The target is a bacterial ArsR family transcriptional regulator.

Target sequence: MNQVTALDSKLDALADPTRRAIVELLVQQPHRASDLADATGVTRSRMSKHLRILLDAGIARDERPAHDARSRVFHLQPDAMNDMRRWLEQLQQQWDAQLQSFKEHVERQAE

Starting antibody Fv, with its heavy chain (HC) and light chain (LC) each numbered sequentially: VH: EVQLLESGGGLVQPGGSLRLSCAASGFTFSDYTMAWVRQAPGKGLEWVSLLALYGGLTYYADSVKGRFTISRDNSKNTLFLQMNRLRVEDTAVYFCVRMRKGDGNYFDLWGRGTLVTVSS VL: DIQMTQSPSTLSASVGDRVTMTCRASQTIEDYLAWYQQKPGKAPKLLIYQASSLQSGIPSRFSGSGSGTEFTLTISSLQPDDVATYYCQQYDGEYTFGLGTKVEIK

Co-folded model of the target and the binder:
């Protein structure tokens, strides 16, 4: 299956430092939008836009507690980073191979 | 006695620099998002910069981006504004402000202000 | 950017008069509006938040109303201590202030 579209969506979502801060806060615990807005200093309407981007990218999910349907609580998706981590690992492996090839070239010339 | 006290204003030439300080007392400083708002002589209010609680996130008005840097030292209950490459248009009284917790970006505590004059 | 238009720019009234001033936003801001009072030579002071909620310690003669794009600050009986410039500020998107309404005693 093609992972490029899902990866693009997550990279776009995390290009913003405020959205990276939101994700870091969600790693620590679930939060309401108001808690995230207070911590990051953004206004309510800007926080709603940030959270929609994170939801659409599959990085976050929300739920409404049964006892308080007016309160959305946001969570980090457990597997949200897997495709991005995989891509970065593949990129790192390719770079290490190029550096190793260059190192072997230099060592042969030192003889 | 909840208060904010600004200092560091003065007369500076265009292109110069100033560093403003704001000392907070009477509340738990580290719990609040802090900001700067300015007022040119005889003019209205203009938001300048905001420093969030989390992650050192900073926000700036377009008119000051790249020239001003907001920071804080929670151990000293102090907010700072480093102003570089000052212009005549930056002449204003600069107010340190505290953002109200929990419900958006309005300011429930204001310092008395410090005057910055940029003039040759 | 959300633009805030205040009117009138200057308002003269007598002690005891009911005084009304308006603030208009260029797009809906729901009720994310605050009002500030600034007396000459002083820092601004928060009066009203969330369009209509009175800040602690503010006299009850001050009230706010409105939602969406049109908001009103009312002083039910103007006092000499109310001579000031009044600013609205929206906080739905950016941090935008109106240009102010200056209130004077005749």
């Amino acid at each position: 299956m093609n992972q490029v579209t899902a990866l693009d969506s997550k990279l776009d979502a995390l290009a913003d430092p405020t959205r990276r801060a939101i994700v870091e806060l969600l790693v620590q615990q679930p939060h309401r939008a108001s808690d995230l807005a207070d911590a990051t200093g953004v206004t309510r309407s800007r926080m709603s836009k940030h959270l929609r981007i994170l939801l659409d990218a599959g990085i976050a999910r929300d739920e409404r507690p049964a006892h308080d349907a007016r309160s959305r609580v946001f969570h980090l998706q457990p597997d949200a980073m897997n495709d991005m981590r995989r891509w970065l690992e593949q990129l790192q492996q390719q770079w290490d191979a190029q550096l190793q090839s260059f190192k072997e070239h230099v060592e042969r010339q030192a003889e | 006695e909840v208060q904010l006290l600004e200092s560091g204003g003065g007369l500076v030439q265009p292109g110069g620099s100033l560093r403003l300080s704001c000392a907070a007392s009477g509340f738990t400083f580290s719990d609040y998002t802090m900001a700067w708002v300015r007022q040119a002589p005889g003019k209205g209010l203009e938001w300048v910069s905001l420093l969030a609680l989390y992650g050192g996130l900073t926000y700036y008005a377009d008119s000051v981006k790249g020239r001003f840097t907001i920071s804080r030292d929670n151990s000293k209950n102090t907010l700072f504004l480093q102003m570089n490459r000052l212009r005549v248009e930056d002449t204003a009284v600069y107010f340190c402000v505290r953002m109200r917790k929990g419900d958006g970006n309005y300011f429930d505590l204001w310092g008395r202000g410090t005057l910055v004059t940029v003039s040759s | 950017d959300i633009q805030m238009t205040q009117s009138p720019s200057t308002l003269s009234a007598s002690v005891g008069d009911r005084v009304t001033m308006t603030c208009r936003a260029s797009q809906t801001i729901e009720d994310y509006l605050a009002w500030y009072q600034q007396k000459p030579g002083k820092a601004p002071k928060l009066l009203i938040y969330q369009a209509s909620s009175l800040q602690s310690g503010i006299p009850s003669r001050f009230s706010g109303s409105g939602s969406g794009t049109e908001f009103t600050l009312t002083i039910s009986s103007l006092q000499p201590d109310d001579v000031a410039t009044y600013y609205c500020q929206q906080y739905d998107g950016e941090y935008t202030f109106g240009l102010g309404t200056k209130v004077e005693i005749k």

Every structure and every effect on binding described here comes from computation, not from experiment.

LC Tyr32 packs against the target's Arg44 and hydrogen-bonds to it, while LC Asp92 forms a salt bridge with Arg44 and backbone hydrogen bonds with Thr43 and Ser45. Does binding drop with LC Tyr32→Phe plus LC Asp92→Thr?

Prediction: Yes, it drops, and the variant cannot be placed reliably on the target. Removing two polar partners of Arg44 may be the cause, though their effects can't be separated here. The starting design remains the baseline.

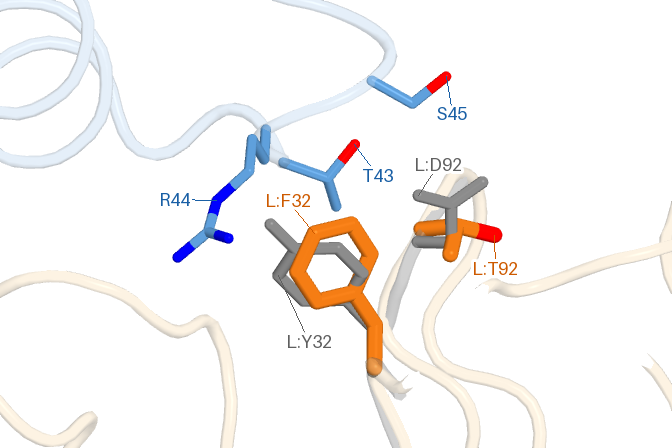
LC Tyr32→Phe and LC Asp92→Thr near Thr43, Arg44 and Ser45, with old side chains gray, new ones orange and target residues blue. Each close-up shows one of several predicted models, with close polar atoms joined by dashes; the description keeps to bonds found in a majority of the models.

HC Asn105, in CDR-H3, rests against Thr43 in a short target loop. In which direction does HC Asn105→Ile push binding?

Prediction: Nowhere; it stays about level. Isoleucine touches Val42 as well as Thr43, but the extra nonpolar contact seems to add little. The baseline stands.

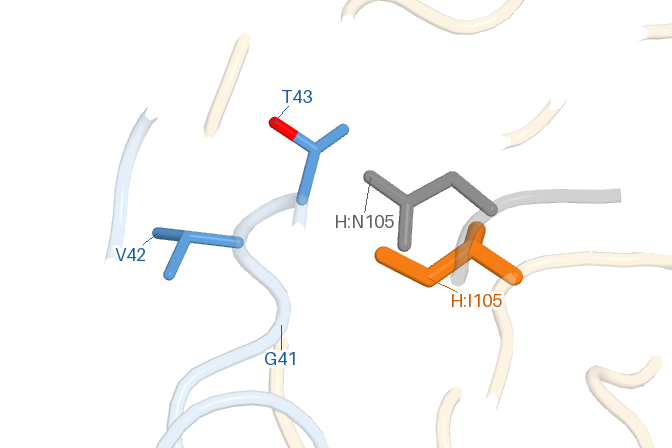
HC Asn105→Ile beside the target's Gly41, Val42 and Thr43.

Like HC Asn105, LC Tyr95 packs against the target's Thr43, and it also hydrogen-bonds to the Gly41 backbone. Suppose we introduce HC Asn105→Leu and LC Tyr95→Trp. What happens to binding?

Prediction: Binding stays put. Leucine meets Gly41 and tryptophan keeps the Thr43 contact, but the hydrogen bond to Gly41 disappears, as does one from the LC Asp92 backbone to Thr43. New packing may simply offset lost bonds, and the pair is left out.

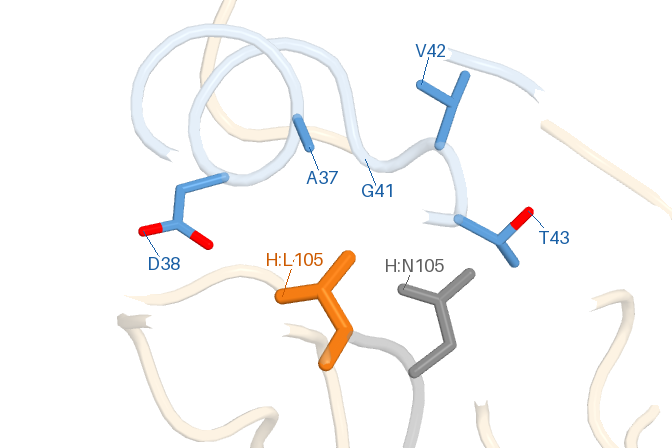
HC Asn105→Leu with target residues Ala37, Asp38 and Gly41 to Thr43.

In CDR-H2, HC Leu53 and HC Tyr54 both touch the target's Ala39 and bond to its backbone. The tyrosine also lies against Ala21, Glu24 and Leu25, hydrogen-bonding to Glu24. After HC Leu53→Phe and HC Tyr54→Thr, does the binder attach better than before?

Prediction: No, it attaches far less well, with no dependable binding position. Threonine is probably too short to cover the helical surface under the tyrosine ring, although the phenylalanine could contribute too. Neither is kept.

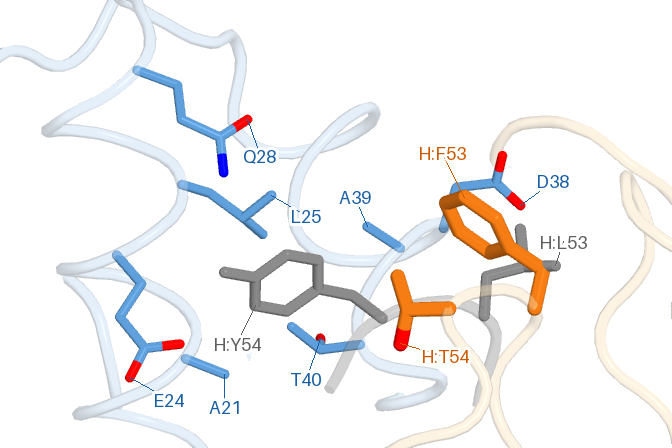
HC Leu53→Phe and HC Tyr54→Thr, laid onto the earlier design's pose near Ala21, Glu24, Leu25 and Ala39.

LC Tyr91, in CDR-L3, only grazes the target's Thr43. Would LC Tyr91→Phe be worth keeping for binding purposes?

Prediction: No, binding declines, and the modelled placement becomes uncertain. Only a hydroxyl is removed, and so faint a contact doesn't explain the loss. Tyrosine stays.

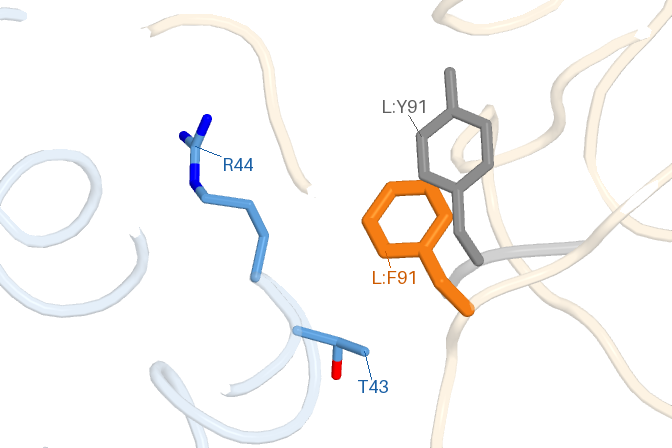
LC Tyr91→Phe near the target's Thr43 and Arg44.

LC Tyr32, in CDR-L1, offers the target's Arg44 both a ring to lie against and a hydrogen bond. Judge the LC Tyr32→Asn variant: does binding drop?

Prediction: Yes, it drops, leaving no trustworthy model of the complex. Asparagine can form hydrogen bonds, but it likely lacks the reach and nonpolar surface to support the long arginine side chain. The baseline is unchanged.

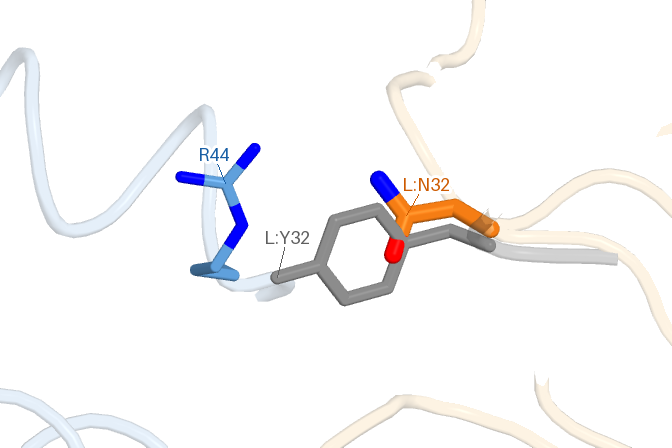
LC Tyr32→Asn, laid onto the earlier design's pose beside Arg44.

HC Leu53 touches the target's Ala39 and shares a backbone hydrogen bond with it. Which way does HC Leu53→Arg push binding?

Prediction: Upward. Arginine gives up the backbone bond but still packs against Ala39, and it forms a salt bridge with Asp38. Its long stem apparently stands in for leucine while the charged tip reaches the acid next door. This becomes the baseline.

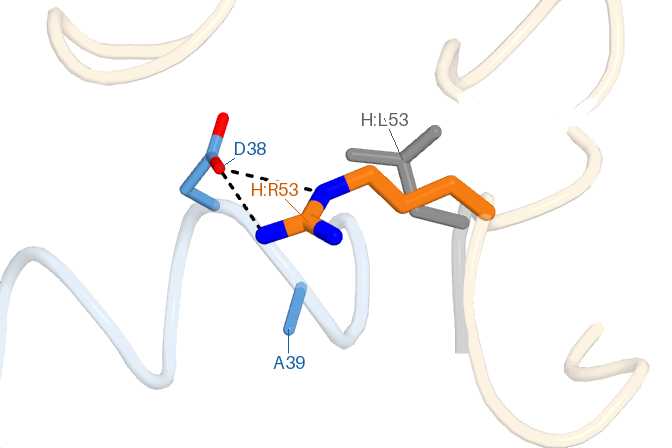
HC Leu53→Arg with the target's Asp38 and Ala39.

HC Thr33, in CDR-H1, just brushes the target's Asp38. If we introduce HC Thr33→Asn, what happens to binding?

Prediction: Binding increases. Asparagine hydrogen-bonds to the backbone of Asp38. Backbone carbonyls near the end of a helix often have room for another partner, and the amide probably reaches this one better than threonine can. The replacement joins the baseline.

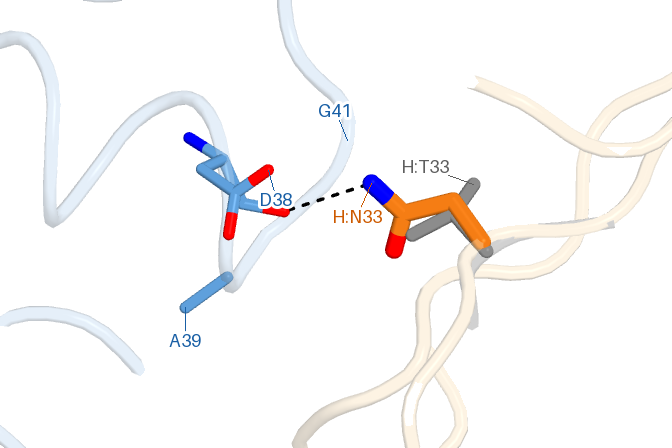
HC Thr33→Asn near the target's Asp38, Ala39 and Gly41.

HC Asp103 hydrogen-bonds to the target's Ser34, and LC Asp92 pairs with Arg44 while its backbone bonds to Thr43 and Ser45. Does the binder attach better after HC Asp103→Ser and LC Asp92→Phe?

Prediction: No, about as before. Serine hardly reaches Asp38, while phenylalanine trades the salt bridge for packing on Arg44 and Ser45, with backbone bonds to both. Elsewhere, HC Tyr59 gains contact with Gly41, but HC Leu57 leaves Ala21, LC Glu94 loses its Arg46 salt bridge and LC Tyr95 its Gly41 bond. Gains and losses seem to cancel, and neither replacement is adopted.

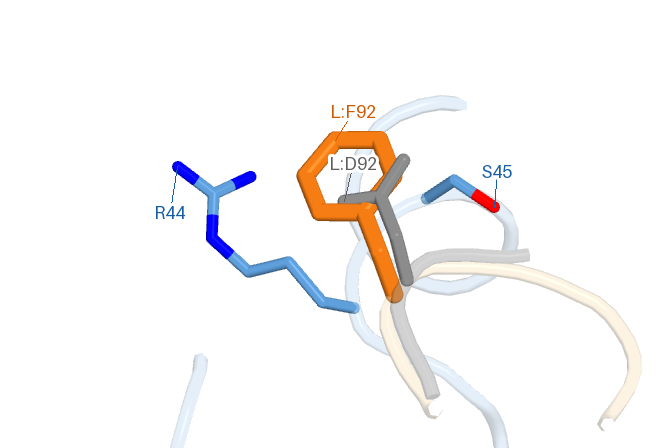
LC Asp92→Phe beside the target's Arg44 and Ser45.

LC Asp92 therefore still has its salt bridge to the target's Arg44 and its backbone bonds. Would LC Asp92→Thr, on its own, be worth keeping?

Prediction: No, binding declines. The backbone bonds to Thr43 and Ser45 survive, but the salt bridge goes. Unlike an aromatic ring, threonine offers no packing in exchange, which plausibly explains the cost. The baseline keeps aspartate.

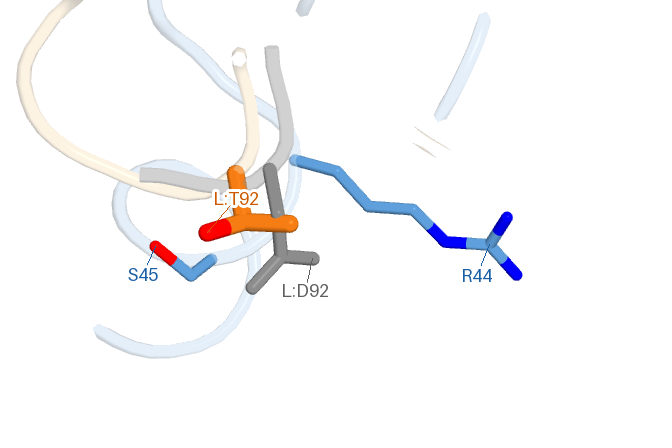
LC Asp92→Thr beside the target's Arg44 and Ser45.

Next to LC Asp92 and its Arg44 salt bridge, LC Gly93 makes a backbone hydrogen bond to the target's Thr43. Does binding drop with LC Asp92→Tyr plus LC Gly93→Glu?

Prediction: No, it climbs. Tyrosine packs against Ser45 and keeps a backbone bond to Thr43, while glutamate forms a salt bridge with Lys49. The loop loses its charge pair with Arg44 but gains packing and a different charge pair along the same basic helix, likely a profitable trade. Both enter the baseline, with the credit shared.

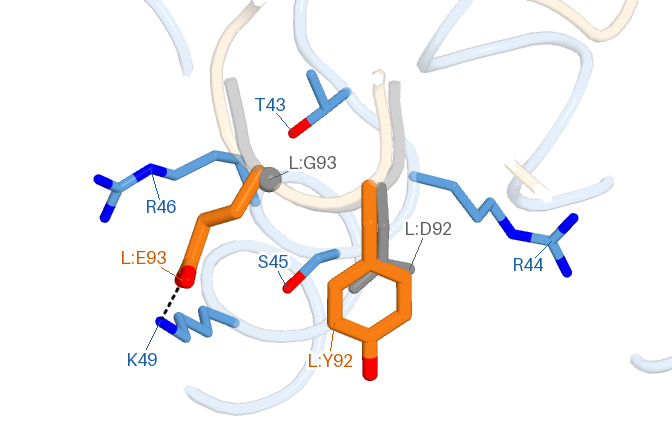
LC Asp92→Tyr and LC Gly93→Glu along the target's Thr43 to Arg46 and Lys49.

In CDR-H3, HC Met99 has no consistent contact with the target, while HC Asn105 now bonds to the Val42 backbone and packs against Thr43. In which direction do HC Met99→Arg and HC Asn105→Gly push binding?

Prediction: Upward. Arginine packs against Gly41 and hydrogen-bonds to the backbones of Ala37, Gly41 and Val42, while glycine makes no lasting contact. HC Lys101 also gains a salt bridge with Asp38, and HC Tyr59 touches Gly41. Arginine's many donors suit a cluster of backbone carbonyls, and glycine may make room for it, but neither is tested alone. The pair is carried forward.

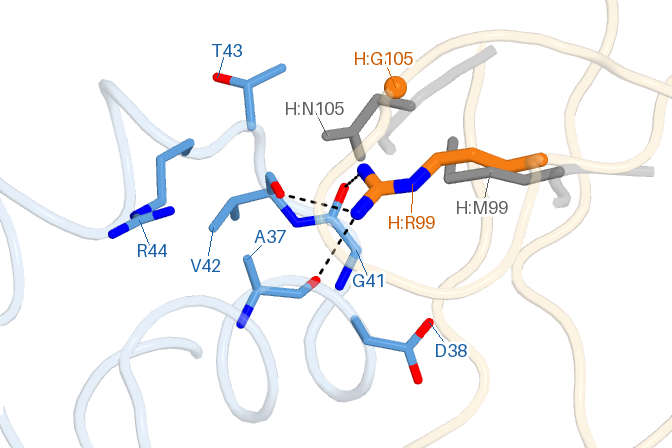
HC Met99→Arg and HC Asn105→Gly near the target's Ala37, Asp38 and Gly41 to Arg44.

In this baseline, LC Tyr32 packs against the target's Arg44 without a hydrogen bond. Suppose we make LC Tyr32→Met. What happens to binding?

Prediction: Binding holds steady. Methionine packs against Arg44 too. Together with the asparagine variant, this suggests that a sizeable nonpolar surface matters more than the ring itself, although the baselines differ. Tyrosine is retained.

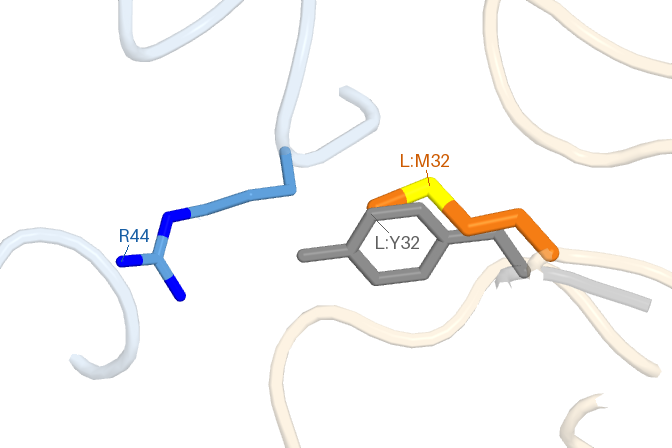
LC Tyr32→Met beside the target's Arg44.

In CDR-H2, HC Ala52 sits against the target's Thr40. HC Tyr59 hydrogen-bonds to Thr18 and the Thr40 backbone, and packs against Gly41 and Val42. Does the binder attach better after HC Ala52→Met and HC Tyr59→Leu?

Prediction: No, it attaches much less well, and no reliable pose emerges. Methionine may crowd a space that fits alanine, and leucine cannot make the tyrosine's side-chain hydrogen bonds. Either could be responsible, and both are dropped.

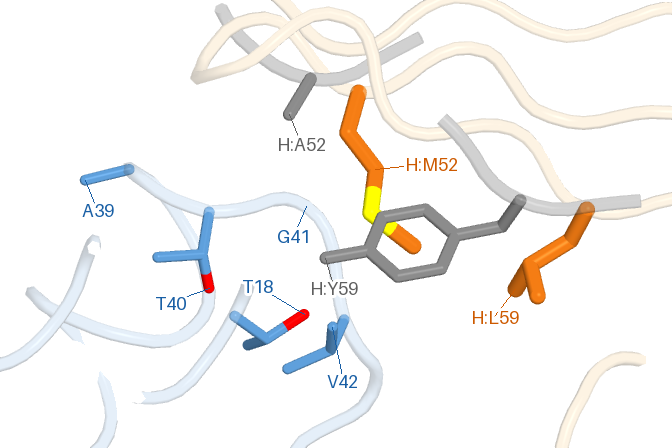
HC Ala52→Met and HC Tyr59→Leu near the target's Thr18 and Ala39 to Val42.

LC Glu93 pairs with the target's Lys49, and LC Tyr95 rests on Thr43. Would LC Glu93→Phe with LC Tyr95→Arg be worth adopting?

Prediction: No, binding declines sharply, and the binder's position becomes unclear. The pair removes an acid and adds a base near a positively charged stretch of target, so an electrostatic mismatch is a reasonable guess. The baseline stands.

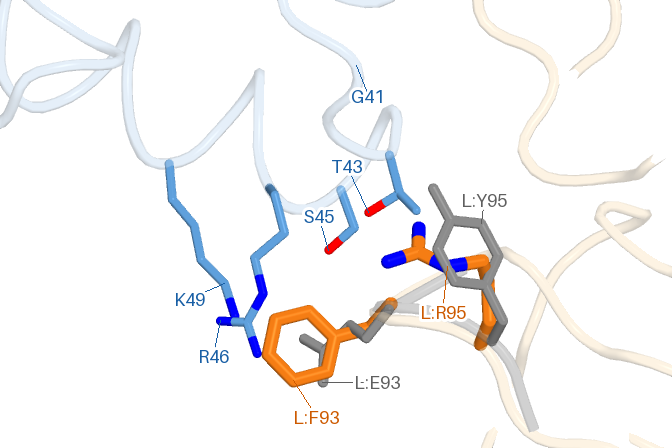
LC Glu93→Phe and LC Tyr95→Arg, laid onto the earlier design's pose near Thr43, Arg46 and Lys49.

HC Tyr59 links the target's Thr18 to the stretch from Thr40 to Val42. Judge HC Tyr59→Arg: does binding drop?

Prediction: Yes, it drops. Arginine loses those contacts and lies against Arg46, bringing like charges together. A new backbone bond from LC Glu94 to Thr43 apparently cannot compensate. Tyrosine stays, its ring and hydroxyl seemingly well matched to this spot.

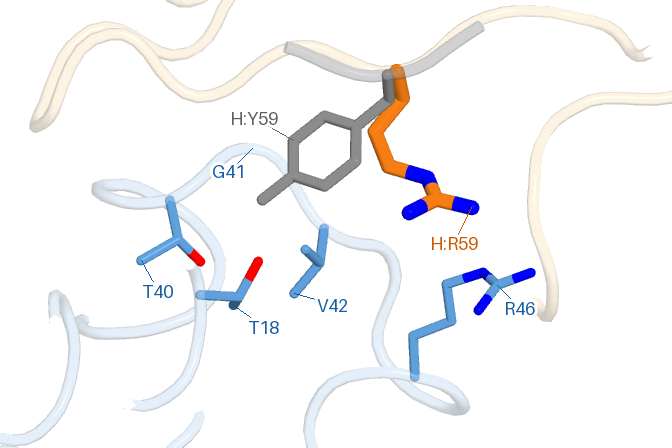
HC Tyr59→Arg among the target's Thr18, Thr40 to Val42 and Arg46.

LC Tyr91 still makes only glancing contact with the target's Thr43. Which way does LC Tyr91→Phe push binding in the current baseline?

Prediction: Nowhere much. Phenylalanine skims Thr43 and Arg44, and HC Lys101 loses its Asp38 salt bridge. The same replacement was predicted to hurt the starting design, so its effect seems to depend on the surroundings, in a way the contacts don't reveal. It is not adopted.

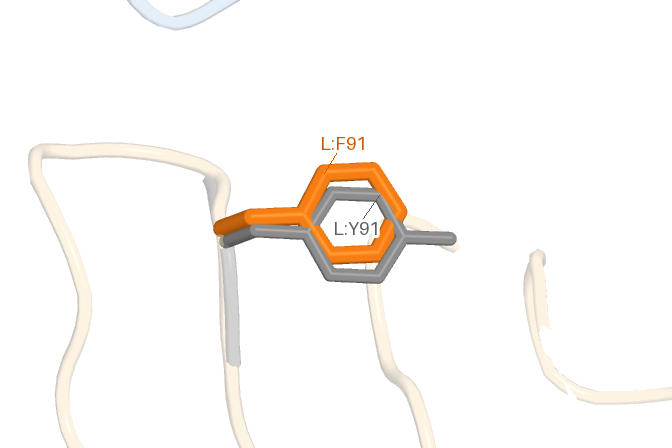
LC Tyr91→Phe, with no target residue close enough to be drawn.

HC Arg53 forms a salt bridge with the target's Asp38 and packs against Ala39. What happens to binding with HC Arg53→Lys?

Prediction: Binding stays about the same. Lysine keeps the salt bridge and packs against both residues, though HC Lys101 loses its own bridge to Asp38. Either long, positive side chain appears to serve, and arginine remains.

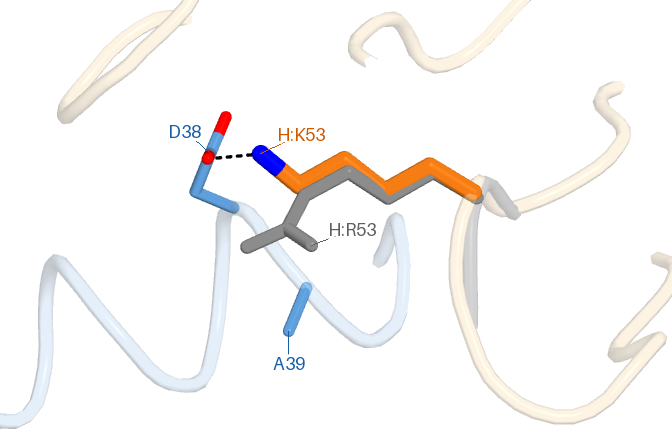
HC Arg53→Lys with the target's Asp38 and Ala39.

The best design overall carries HC Thr33→Asn, HC Leu53→Arg, HC Met99→Arg, HC Asn105→Gly, LC Asp92→Tyr and LC Gly93→Glu. It is predicted to bind far better than the starting design, with a confidently modelled interface.

Final sequence: VH: EVQLLESGGGLVQPGGSLRLSCAASGFTFSDYNMAWVRQAPGKGLEWVSLLARYGGLTYYADSVKGRFTISRDNSKNTLFLQMNRLRVEDTAVYFCVRRRKGDGGYFDLWGRGTLVTVSS VL: DIQMTQSPSTLSASVGDRVTMTCRASQTIEDYLAWYQQKPGKAPKLLIYQASSLQSGIPSRFSGSGSGTEFTLTISSLQPDDVATYYCQQYYEEYTFGLGTKVEIK

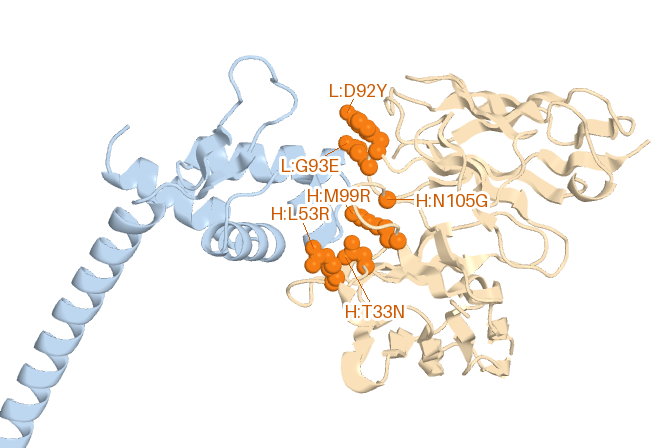
The whole final complex, with the target pale blue, the binder pale orange and side chains that differ from the start as orange spheres.

So what does this target want? The predictions favor a binder that surrounds the Gly41 to Thr43 loop and matches the charges on either side. Toward the target's Asp38, that means arginine or lysine at HC 53, accompanied by HC Lys101. The nearby target backbone favors hydrogen-bond donors: HC Asn33, and HC Arg99 paired with HC Gly105. The target's basic helix favors acids, with LC Glu93 facing Lys49, LC Glu94 facing Arg46 and HC Asp103 facing Arg44.

For packing, the predictions favor keeping HC Tyr54 against the helix bearing Glu24, HC Tyr59 between Thr18 and the loop, and the small HC Ala52 by Thr40, with HC Leu50 and HC Leu57 alongside. On the light chain they favor tyrosine or methionine at 32, tyrosine at 92 together with Glu93, and an aromatic ring at 95. They argue against positive charge near Arg46 and Lys49, against short polar residues such as asparagine at LC 32 or threonine at LC 92, and against giving up either HC Tyr54 or HC Tyr59.